# Mutating a nanobody against a YokE-like PH domain protein

Our target was the YokE-like PH domain-containing protein from Paracholeplasma.

Target sequence: MKKVRSILIEAGIIQENQSFVLFNMGKKNNILEGGLYTQQVAICENNQIIFVHFFGRGLINRTYSIGQPITIKLSQINRVIFEKKNGYLWLELMIDEDKVSLSLSRKEWKTEEIKQFVNCLKSEFNISNYELYQKLK

Starting nanobody, numbered sequentially along the chain: EVQLVESGGGVVQPGGSLRLSCAASGSISIDYVMAWYRQAPGKQRELVALILNDGTIGSADSVKGRFTISRVNAKDTVYLQMNSLRPEDTALYYCYMLNVSLFGRSEYWGQGTLVTVSS

Here is the predicted structure of the unmutated complex.
Amino acid sequence: MKKVRSILIEAGIIQENQSFVLFNMGKKNNILEGGLYTQQVAICENNQIIFVHFFGRGLINRTYSIGQPITIKLSQINRVIFEKKNGYLWLELMIDEDKVSLSLSRKEWKTEEIKQFVNCLKSEFNISNYELYQKLK
Amino acid sequence: EVQLVESGGGVVQPGGSLRLSCAASGSISIDYVMAWYRQAPGKQRELVALILNDGTIGSADSVKGRFTISRVNAKDTVYLQMNSLRPEDTALYYCYMLNVSLFGRSEYWGQGTLVTVSS
Repeated sequence: MKKVRSILIEAGIIQENQSFVLFNMGKKNNILEGGLYTQQVAICENNQIIFVHFFGRGLINRTYSIGQPITIKLSQINRVIFEKKNGYLWLELMIDEDKVSLSLSRKEWKTEEIKQFVNCLKSEFNISNYELYQKLK
Repeated sequence: EVQLVESGGGVVQPGGSLRLSCAASGSISIDYVMAWYRQAPGKQRELVALILNDGTIGSADSVKGRFTISRVNAKDTVYLQMNSLRPEDTALYYCYMLNVSLFGRSEYWGQGTLVTVSS
């Protein structure tokens, strides 16, 4: 978190007080063969989400790099699904015929940052499984 | 789809050098990682070196100071400069690419190029 925040600030993607969520892309570990992994930063504000891929290698976060920022307007999202599955919170965003699949472990999903992110999403559209998520908290 | 073509493998004496190359073609994402892996007979495939989309490089501890990964600007080609080669570096070397998009990740592997280090 601290290292990710510093990189985002240095790149001019966030301000010092700005909140973001660090998601897993798909499965829990995001660790590919040989210790490669990817994570997805998401920043929801001003009726849009800014996505930034984080690329890493190594057991101790020794190498980090970021991808190109991608901006999605909330109006482009057809459907949002939150669901609890296999000890994870899954978030799926449907954009046209494509799907963005993101996840958090149980420990991560209770942070203030994820609450703010979900509230931002609610401002623009109906979330199919959001009511279920709220009941489980 | 992405295709990866390796070249540059061969037979070399201990202490020698080789340069491997890997050319990528096809549908390459704006965000991607390229890497070299190797597999010796009877062993698990292991990461040797990688280069991230911003040019950041990394390598396995076993090859640090001896192997250097690089990428040619404006090309989807990576190189592995292998110096001070040892018999334990003998392996089939694979080029690898990870394409990343908002909608998922795709892994691609080359067919491999053989490096043999022997007296």

All structures and binding effects here were computed, and only experiments could confirm them.

## Ser101 to Asp

We began in the nanobody's CDR3 loop, with Ser101 to Asp. The serine's backbone had formed a hydrogen bond with the target's His53. This mutation was predicted to impair binding severely, and the starting design was retained. The variant could not be placed reliably on the target, so we could only suspect that a negative charge was costly here.

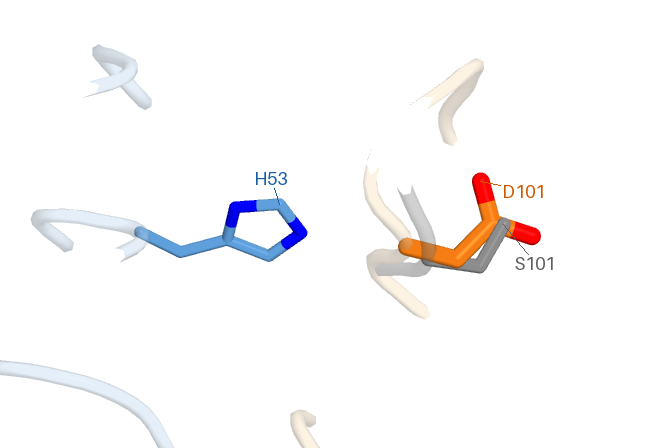
Ser101 to Asp, overlaid on the earlier pose, with the old side chain in gray, the new one in orange and target His53 in blue. The close-ups each come from a single predicted structure, whose polar contacts are dashed; the text goes by what most predictions agree on, which may be fewer bonds.

## Leu98 to Val

Leu98 to Val shortened a CDR3 side chain that rested against the target's Leu32. Predicted binding hardly moved, so leucine stayed. Valine still reached Leu32, which suggested that a smaller hydrophobic group could do the same job.

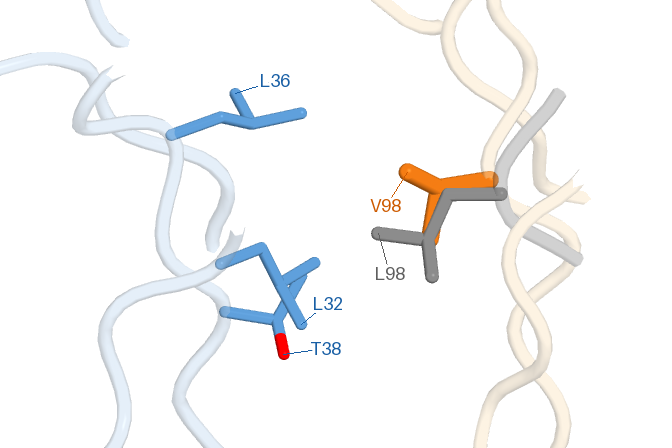
Leu98 to Val, with target Leu32, Leu36 and Thr38.

## Asp54 to Ser

Over in CDR2, Asp54 to Ser replaced a residue that lay against the target's Ser65 and hydrogen-bonded to it. The mutation was predicted to improve binding, and this became the best design so far. The new serine only grazed Ser65, but the binder's Tyr37 gained contact with target Gly34, and its Leu52 with target Tyr64. Perhaps a smaller, uncharged residue let the surrounding surfaces settle together.

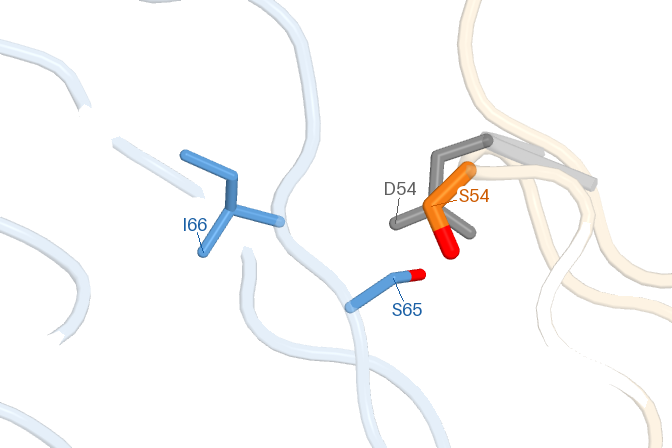
Asp54 to Ser, beside target Ser65 and Ile66.

## Ser101 to Gln

Ser101 to Gln brought us back to the CDR3 residue whose backbone bonded to target His53. Against the best design so far, it was predicted to impair binding and was dropped. The backbone bond survived, and the binder's Phe103 even picked up target Ile95, so the contacts did not explain the loss.

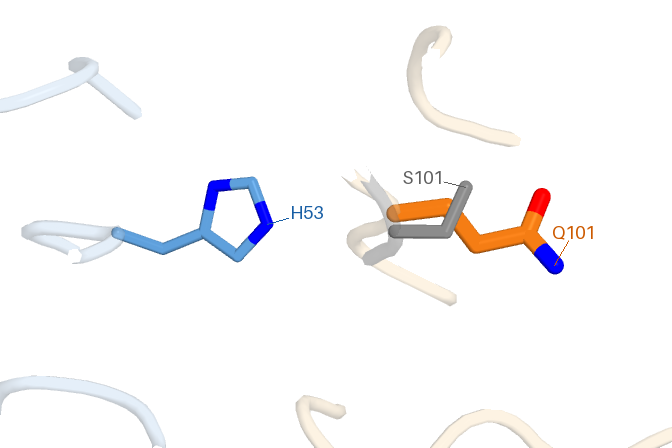
Ser101 to Gln, next to target His53.

## Gly104 to Ile

Gly104 to Ile added a branched side chain where CDR3 only brushed the target's Met25. The prediction was a large impairment of binding, so glycine remained. Isoleucine made no more of Met25, while the binder's Tyr37 lost target Gly34 and its Phe103 lost target Lys99. Glycine permits backbone shapes that isoleucine resists, and the loop may have needed one.

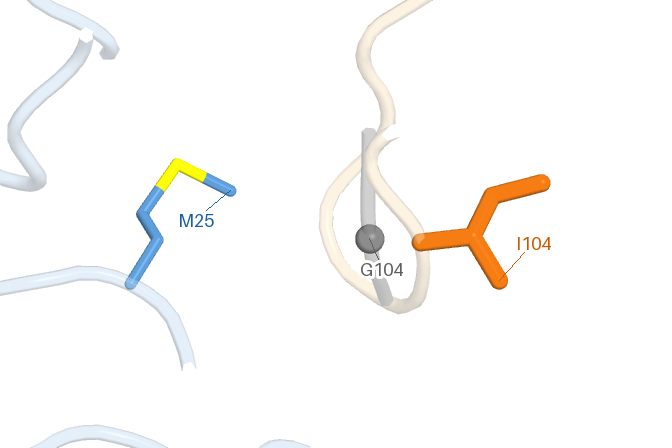
Gly104 to Ile, near target Met25.

## Asp31 to Tyr and Glu107 to Asp

This trial paired Asp31 to Tyr in CDR1 with Glu107 to Asp in CDR3. Asp31 had touched target Gly67 and hydrogen-bonded to the backbone of Gln68. Glu107 had touched target Leu32 and the like-charged Glu33, and bonded to the backbones of Glu33 and Gly34.

Together, the mutations were predicted to impair binding greatly, and neither was kept. No dependable pose emerged. A bulky ring and a shortened acid could each have broken hydrogen bonds, but we could not separate their effects.

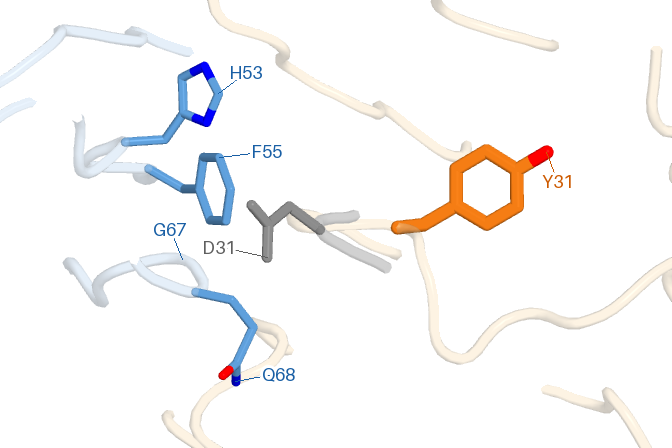
Asp31 to Tyr, overlaid on the earlier pose, with target His53, Phe55, Gly67 and Gln68.

## Asp31 to Thr and Leu102 to Gln

Next came Asp31 to Thr, at that same contact with target Gly67 and Gln68, along with Leu102 to Gln. This CDR3 leucine had nestled among the target's Phe51, Ile70, Ile72 and Val100. Binding was predicted to be sharply impaired, and the pair was discarded. The variant's placement was uncertain. Burying a polar amide in such an oily patch would plausibly be costly, though the threonine could also have contributed.

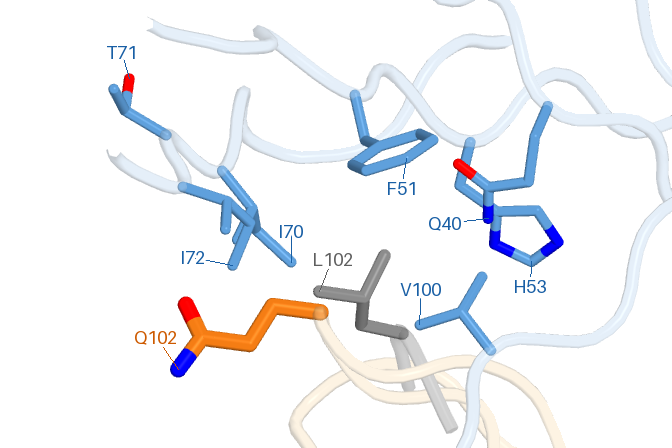
Leu102 to Gln, among target residues including Phe51, Ile70, Ile72 and Val100.

## Leu52 to Gly

Leu52 to Gly removed a CDR2 side chain that spanned target Gly56, Thr63, Tyr64 and Ser65. Predicted binding was about the same, and the mutation was not adopted. Glycine only skimmed Ser65, and the binder's Tyr37 lost target Gly34. However, the binder's Thr56 now met target Ser65 and its Leu98 met target Phe55, which may have compensated.

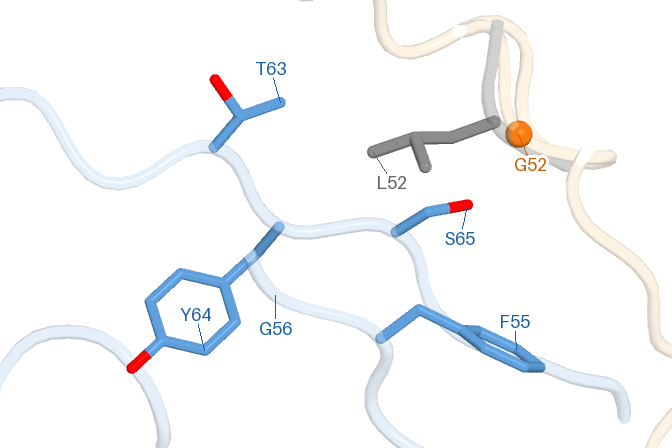
Leu52 to Gly, with target Phe55, Gly56, Thr63, Tyr64 and Ser65.

## Ile30 to Val and Leu52 to Phe

Ile30 to Val trimmed a CDR1 residue touching target Gln68, while Leu52 to Phe enlarged the one lying across target Gly56 and Thr63 through Ser65. The combination was predicted to improve binding, so both joined Ser54 in the best design so far.

Val30 kept its contact, and Phe52 met target Phe55, Thr63 and Ser65, although the binder's Tyr37 lost target Gly34. Contact between the two aromatic rings was an appealing explanation, but neither mutation was tested alone.

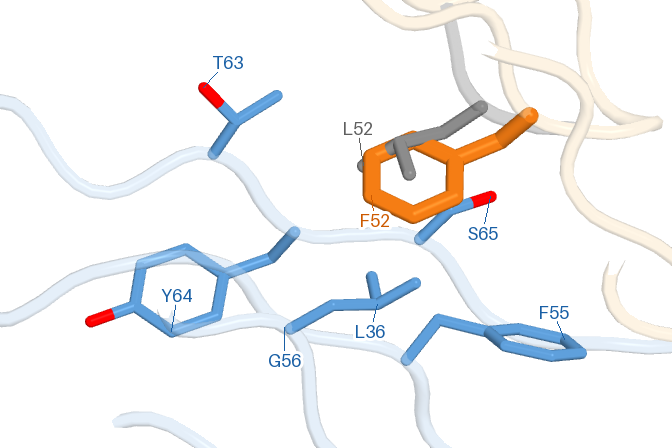
Leu52 to Phe, with target residues including Phe55, Thr63, Tyr64 and Ser65.

## Thr56 to Ile

Thr56 to Ile altered a CDR2 residue with only glancing contact to target Thr63 and Tyr64. We saw essentially no change in predicted binding, and threonine stayed. Isoleucine leaned on target Ser65, but covering a small polar residue probably offered little reward.

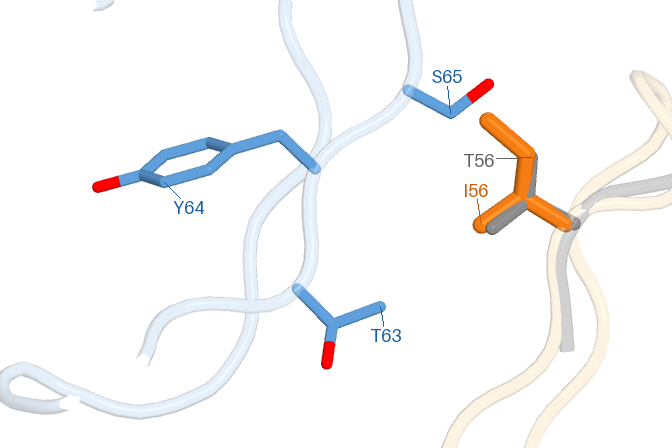
Thr56 to Ile, alongside target Thr63, Tyr64 and Ser65.

## Ser101 to Thr and Arg105 to Lys

Two CDR3 mutations followed, Ser101 to Thr and Arg105 to Lys. Ser101 had its backbone bond to target His53. Arg105 had touched target Asn30 and Leu32, and hydrogen-bonded to Thr38 and the Asn30 backbone.

The pair left predicted binding much as it was and was not carried forward. Threonine preserved the backbone bond, while lysine made only faint contacts. Apparently, the arginine's hydrogen bonds brought little net benefit.

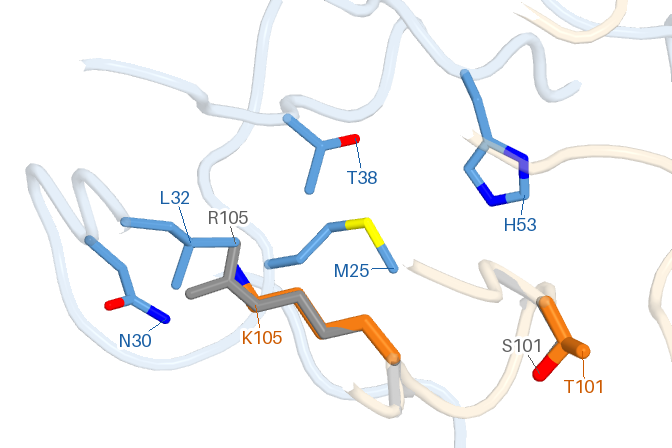
Ser101 to Thr and Arg105 to Lys, with target Met25, Asn30, Leu32, Thr38 and His53.

## Val30 to Ile and Leu102 to Ile

Val30 to Ile restored the original CDR1 residue beside target Gln68, and Leu102 to Ile reshaped the CDR3 contact with target Phe51, Ile70, Ile72 and Val100. Computed binding held steady, and neither was adopted. Ile30 still touched Gln68, and Ile102 kept every partner except Ile70. That patch seemed to accept a different shape when the side chain stayed hydrophobic.

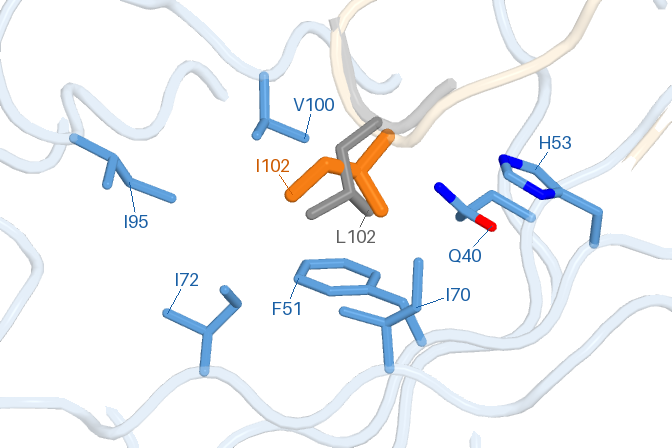
Leu102 to Ile, among target residues including Phe51, Ile70, Ile72 and Val100.

## Leu50 to Val

Leu50 to Val shortened a CDR2 residue lying against target Arg57. The predicted effect on binding was negligible, so leucine remained. Valine gave up Arg57 and only grazed target Leu36, which the binder's Leu98 no longer touched. These contacts therefore looked dispensable.

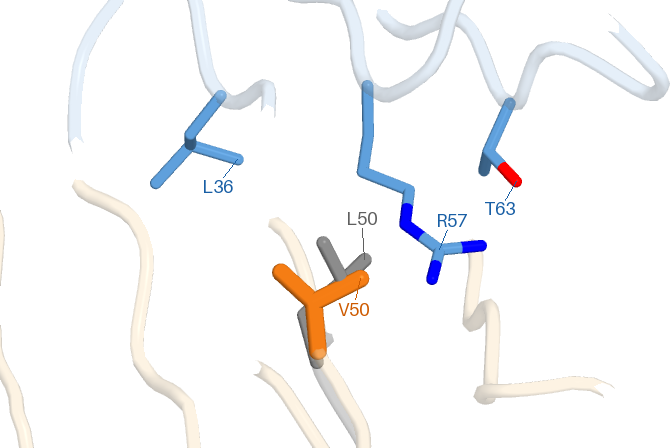
Leu50 to Val, with target Leu36, Arg57 and Thr63.

## Asp31 to Thr

Asp31 to Thr now appeared alone. In the best design so far, this CDR1 aspartate hydrogen-bonded to target His53 and the Gln68 backbone, and touched Phe55 and Gly67. The mutation was predicted to impair binding and was set aside.

Threonine touched His53 and Phe55 but made neither hydrogen bond. The binder's Val30 also lost target Gln68, and its Val33 and Tyr96 lost target Leu36. The carboxylate had probably helped anchor the loop. The larger loss in the earlier pairing hinted that Leu102 to Gln had done harm too, although the background design differed.

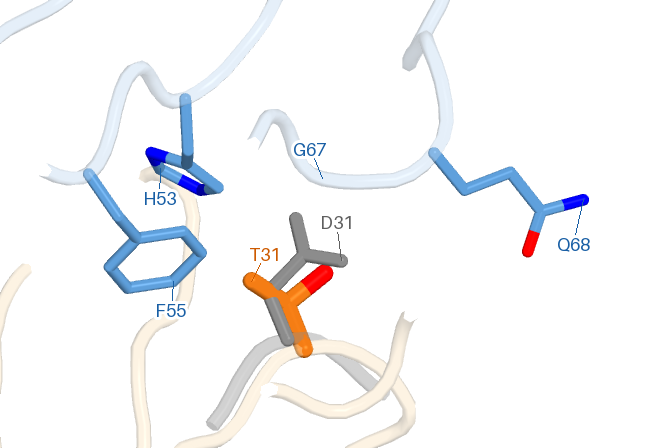
Asp31 to Thr, facing target His53, Phe55, Gly67 and Gln68.

## Arg105 to Met

Arg105 to Met took the charge from the CDR3 residue that touched target Leu32 and bonded to Thr38 and the Asn30 backbone. Modelled binding was practically unchanged, and arginine stayed. Methionine simply rested on Thr38, and the binder's Leu98 lost target Leu36. Neither the charge nor those hydrogen bonds seemed essential.

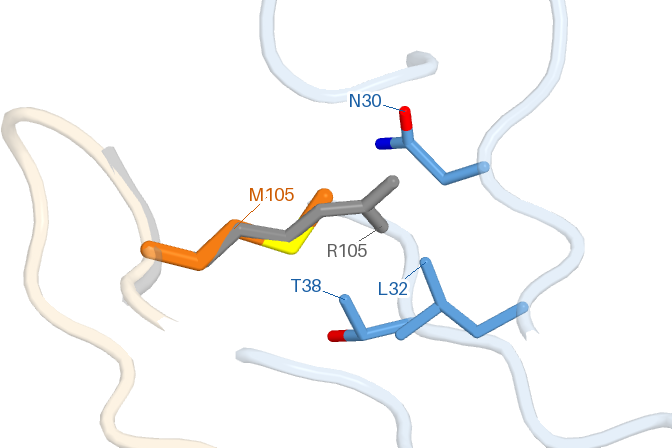
Arg105 to Met, near target Asn30, Leu32 and Thr38.

## Asp31 to Gln and Arg105 to Met

The same Arg105 to Met mutation, beside target Thr38, was then combined with Asp31 to Gln, at the residue bonded to target His53 and Gln68. This pair was predicted to impair binding severely and was rejected.

Met105 again rested on Thr38, and since it had been neutral alone, the evidence pointed to Gln31. Glutamine touched target Phe55 and Gly67 without either hydrogen bond, and the binder's Val30 lost target Gln68. A longer, neutral amide apparently could not stand in for the short carboxylate.

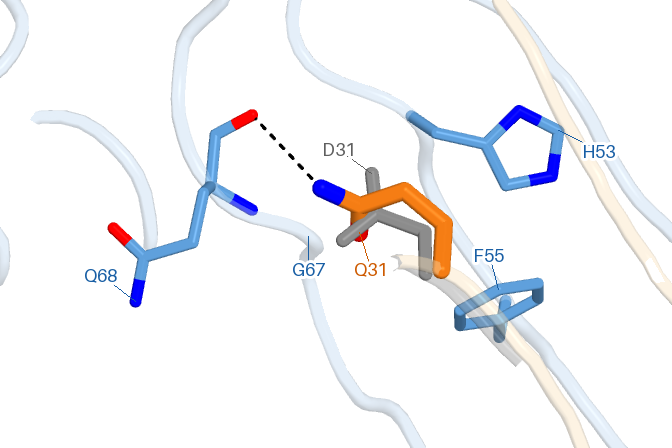
Asp31 to Gln, facing target His53, Phe55, Gly67 and Gln68.

## Phe103 to Ile

Phe103 to Ile replaced a CDR3 ring that lay across target Asp98, Lys99 and Val100. It made little difference to predicted binding, so phenylalanine was retained. Isoleucine reached only Asp98, suggesting that the ring's wider coverage was worth little.

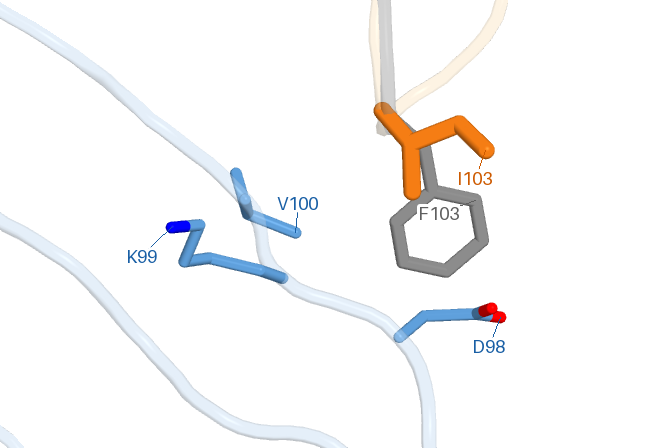
Phe103 to Ile, with target Asp98, Lys99 and Val100.

## Asn53 to Ser

Asn53 to Ser took us back to CDR2. The asparagine had originally hydrogen-bonded to target Ser65 and the Ile66 backbone, but by now it only brushed Phe55 and Ile66. The mutation was predicted to improve binding and was kept.

Serine had no consistent contact with the target, and the binder's Leu98 lost target Leu36, so the contacts offered no clear explanation. Possibly a smaller residue suited the already altered loop.

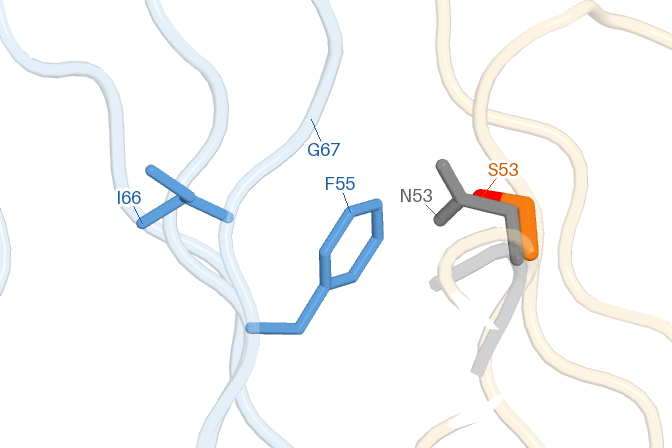
Asn53 to Ser, near target Phe55, Ile66 and Gly67.

## Ile30 to Val, Leu52 to Phe, Asn53 to Ser and Asp54 to Ser

These four mutations made up the best design overall. Together they were predicted to improve binding greatly over the start, and the interface was modelled with confidence.

Final sequence: EVQLVESGGGVVQPGGSLRLSCAASGSISVDYVMAWYRQAPGKQRELVALIFSSGTIGSADSVKGRFTISRVNAKDTVYLQMNSLRPEDTALYYCYMLNVSLFGRSEYWGQGTLVTVSS

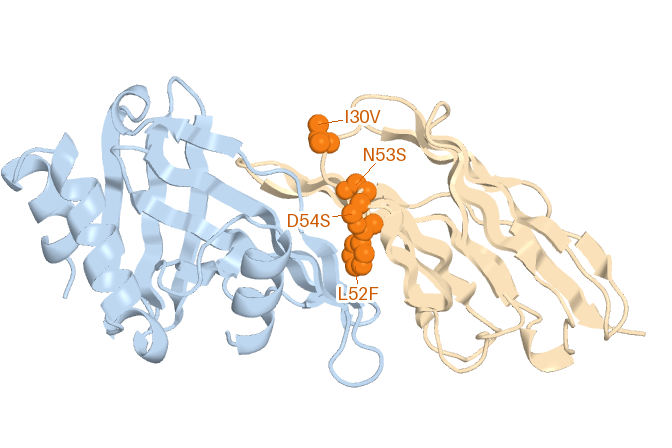
The final complex, with the target in pale blue, the binder in pale orange and the side chains that differ from the start as orange spheres.

So what did this target want from a binder? In CDR1, the predictions favored Asp31, a short acid bonding to target His53 and the Gln68 backbone. In CDR2, they favored Phe52 against target Phe55, a gain seen together with Val30, followed by small, neutral serines at 53 and 54. In the final model, Ser54 hydrogen-bonded to target Ser65.

In CDR3, they favored serine or threonine at 101, glycine at 104, and leucine or isoleucine at 102 for the hydrophobic patch around target Phe51 and Ile72. The binder's Val33 and Val100 also covered target Phe55, while its framework residues Tyr37, Arg45 and Trp109 surrounded target Glu33, with Arg45 forming a salt bridge. None of those five was varied, so their importance remained untested.

Binder positions 50, 56, 98, 103 and 105 tolerated the replacements tried, without gain. What the predictions argued against was replacing Asp31, putting aspartate or glutamine at 101, adding a bulky residue at 104 and, less certainly, making 102 polar.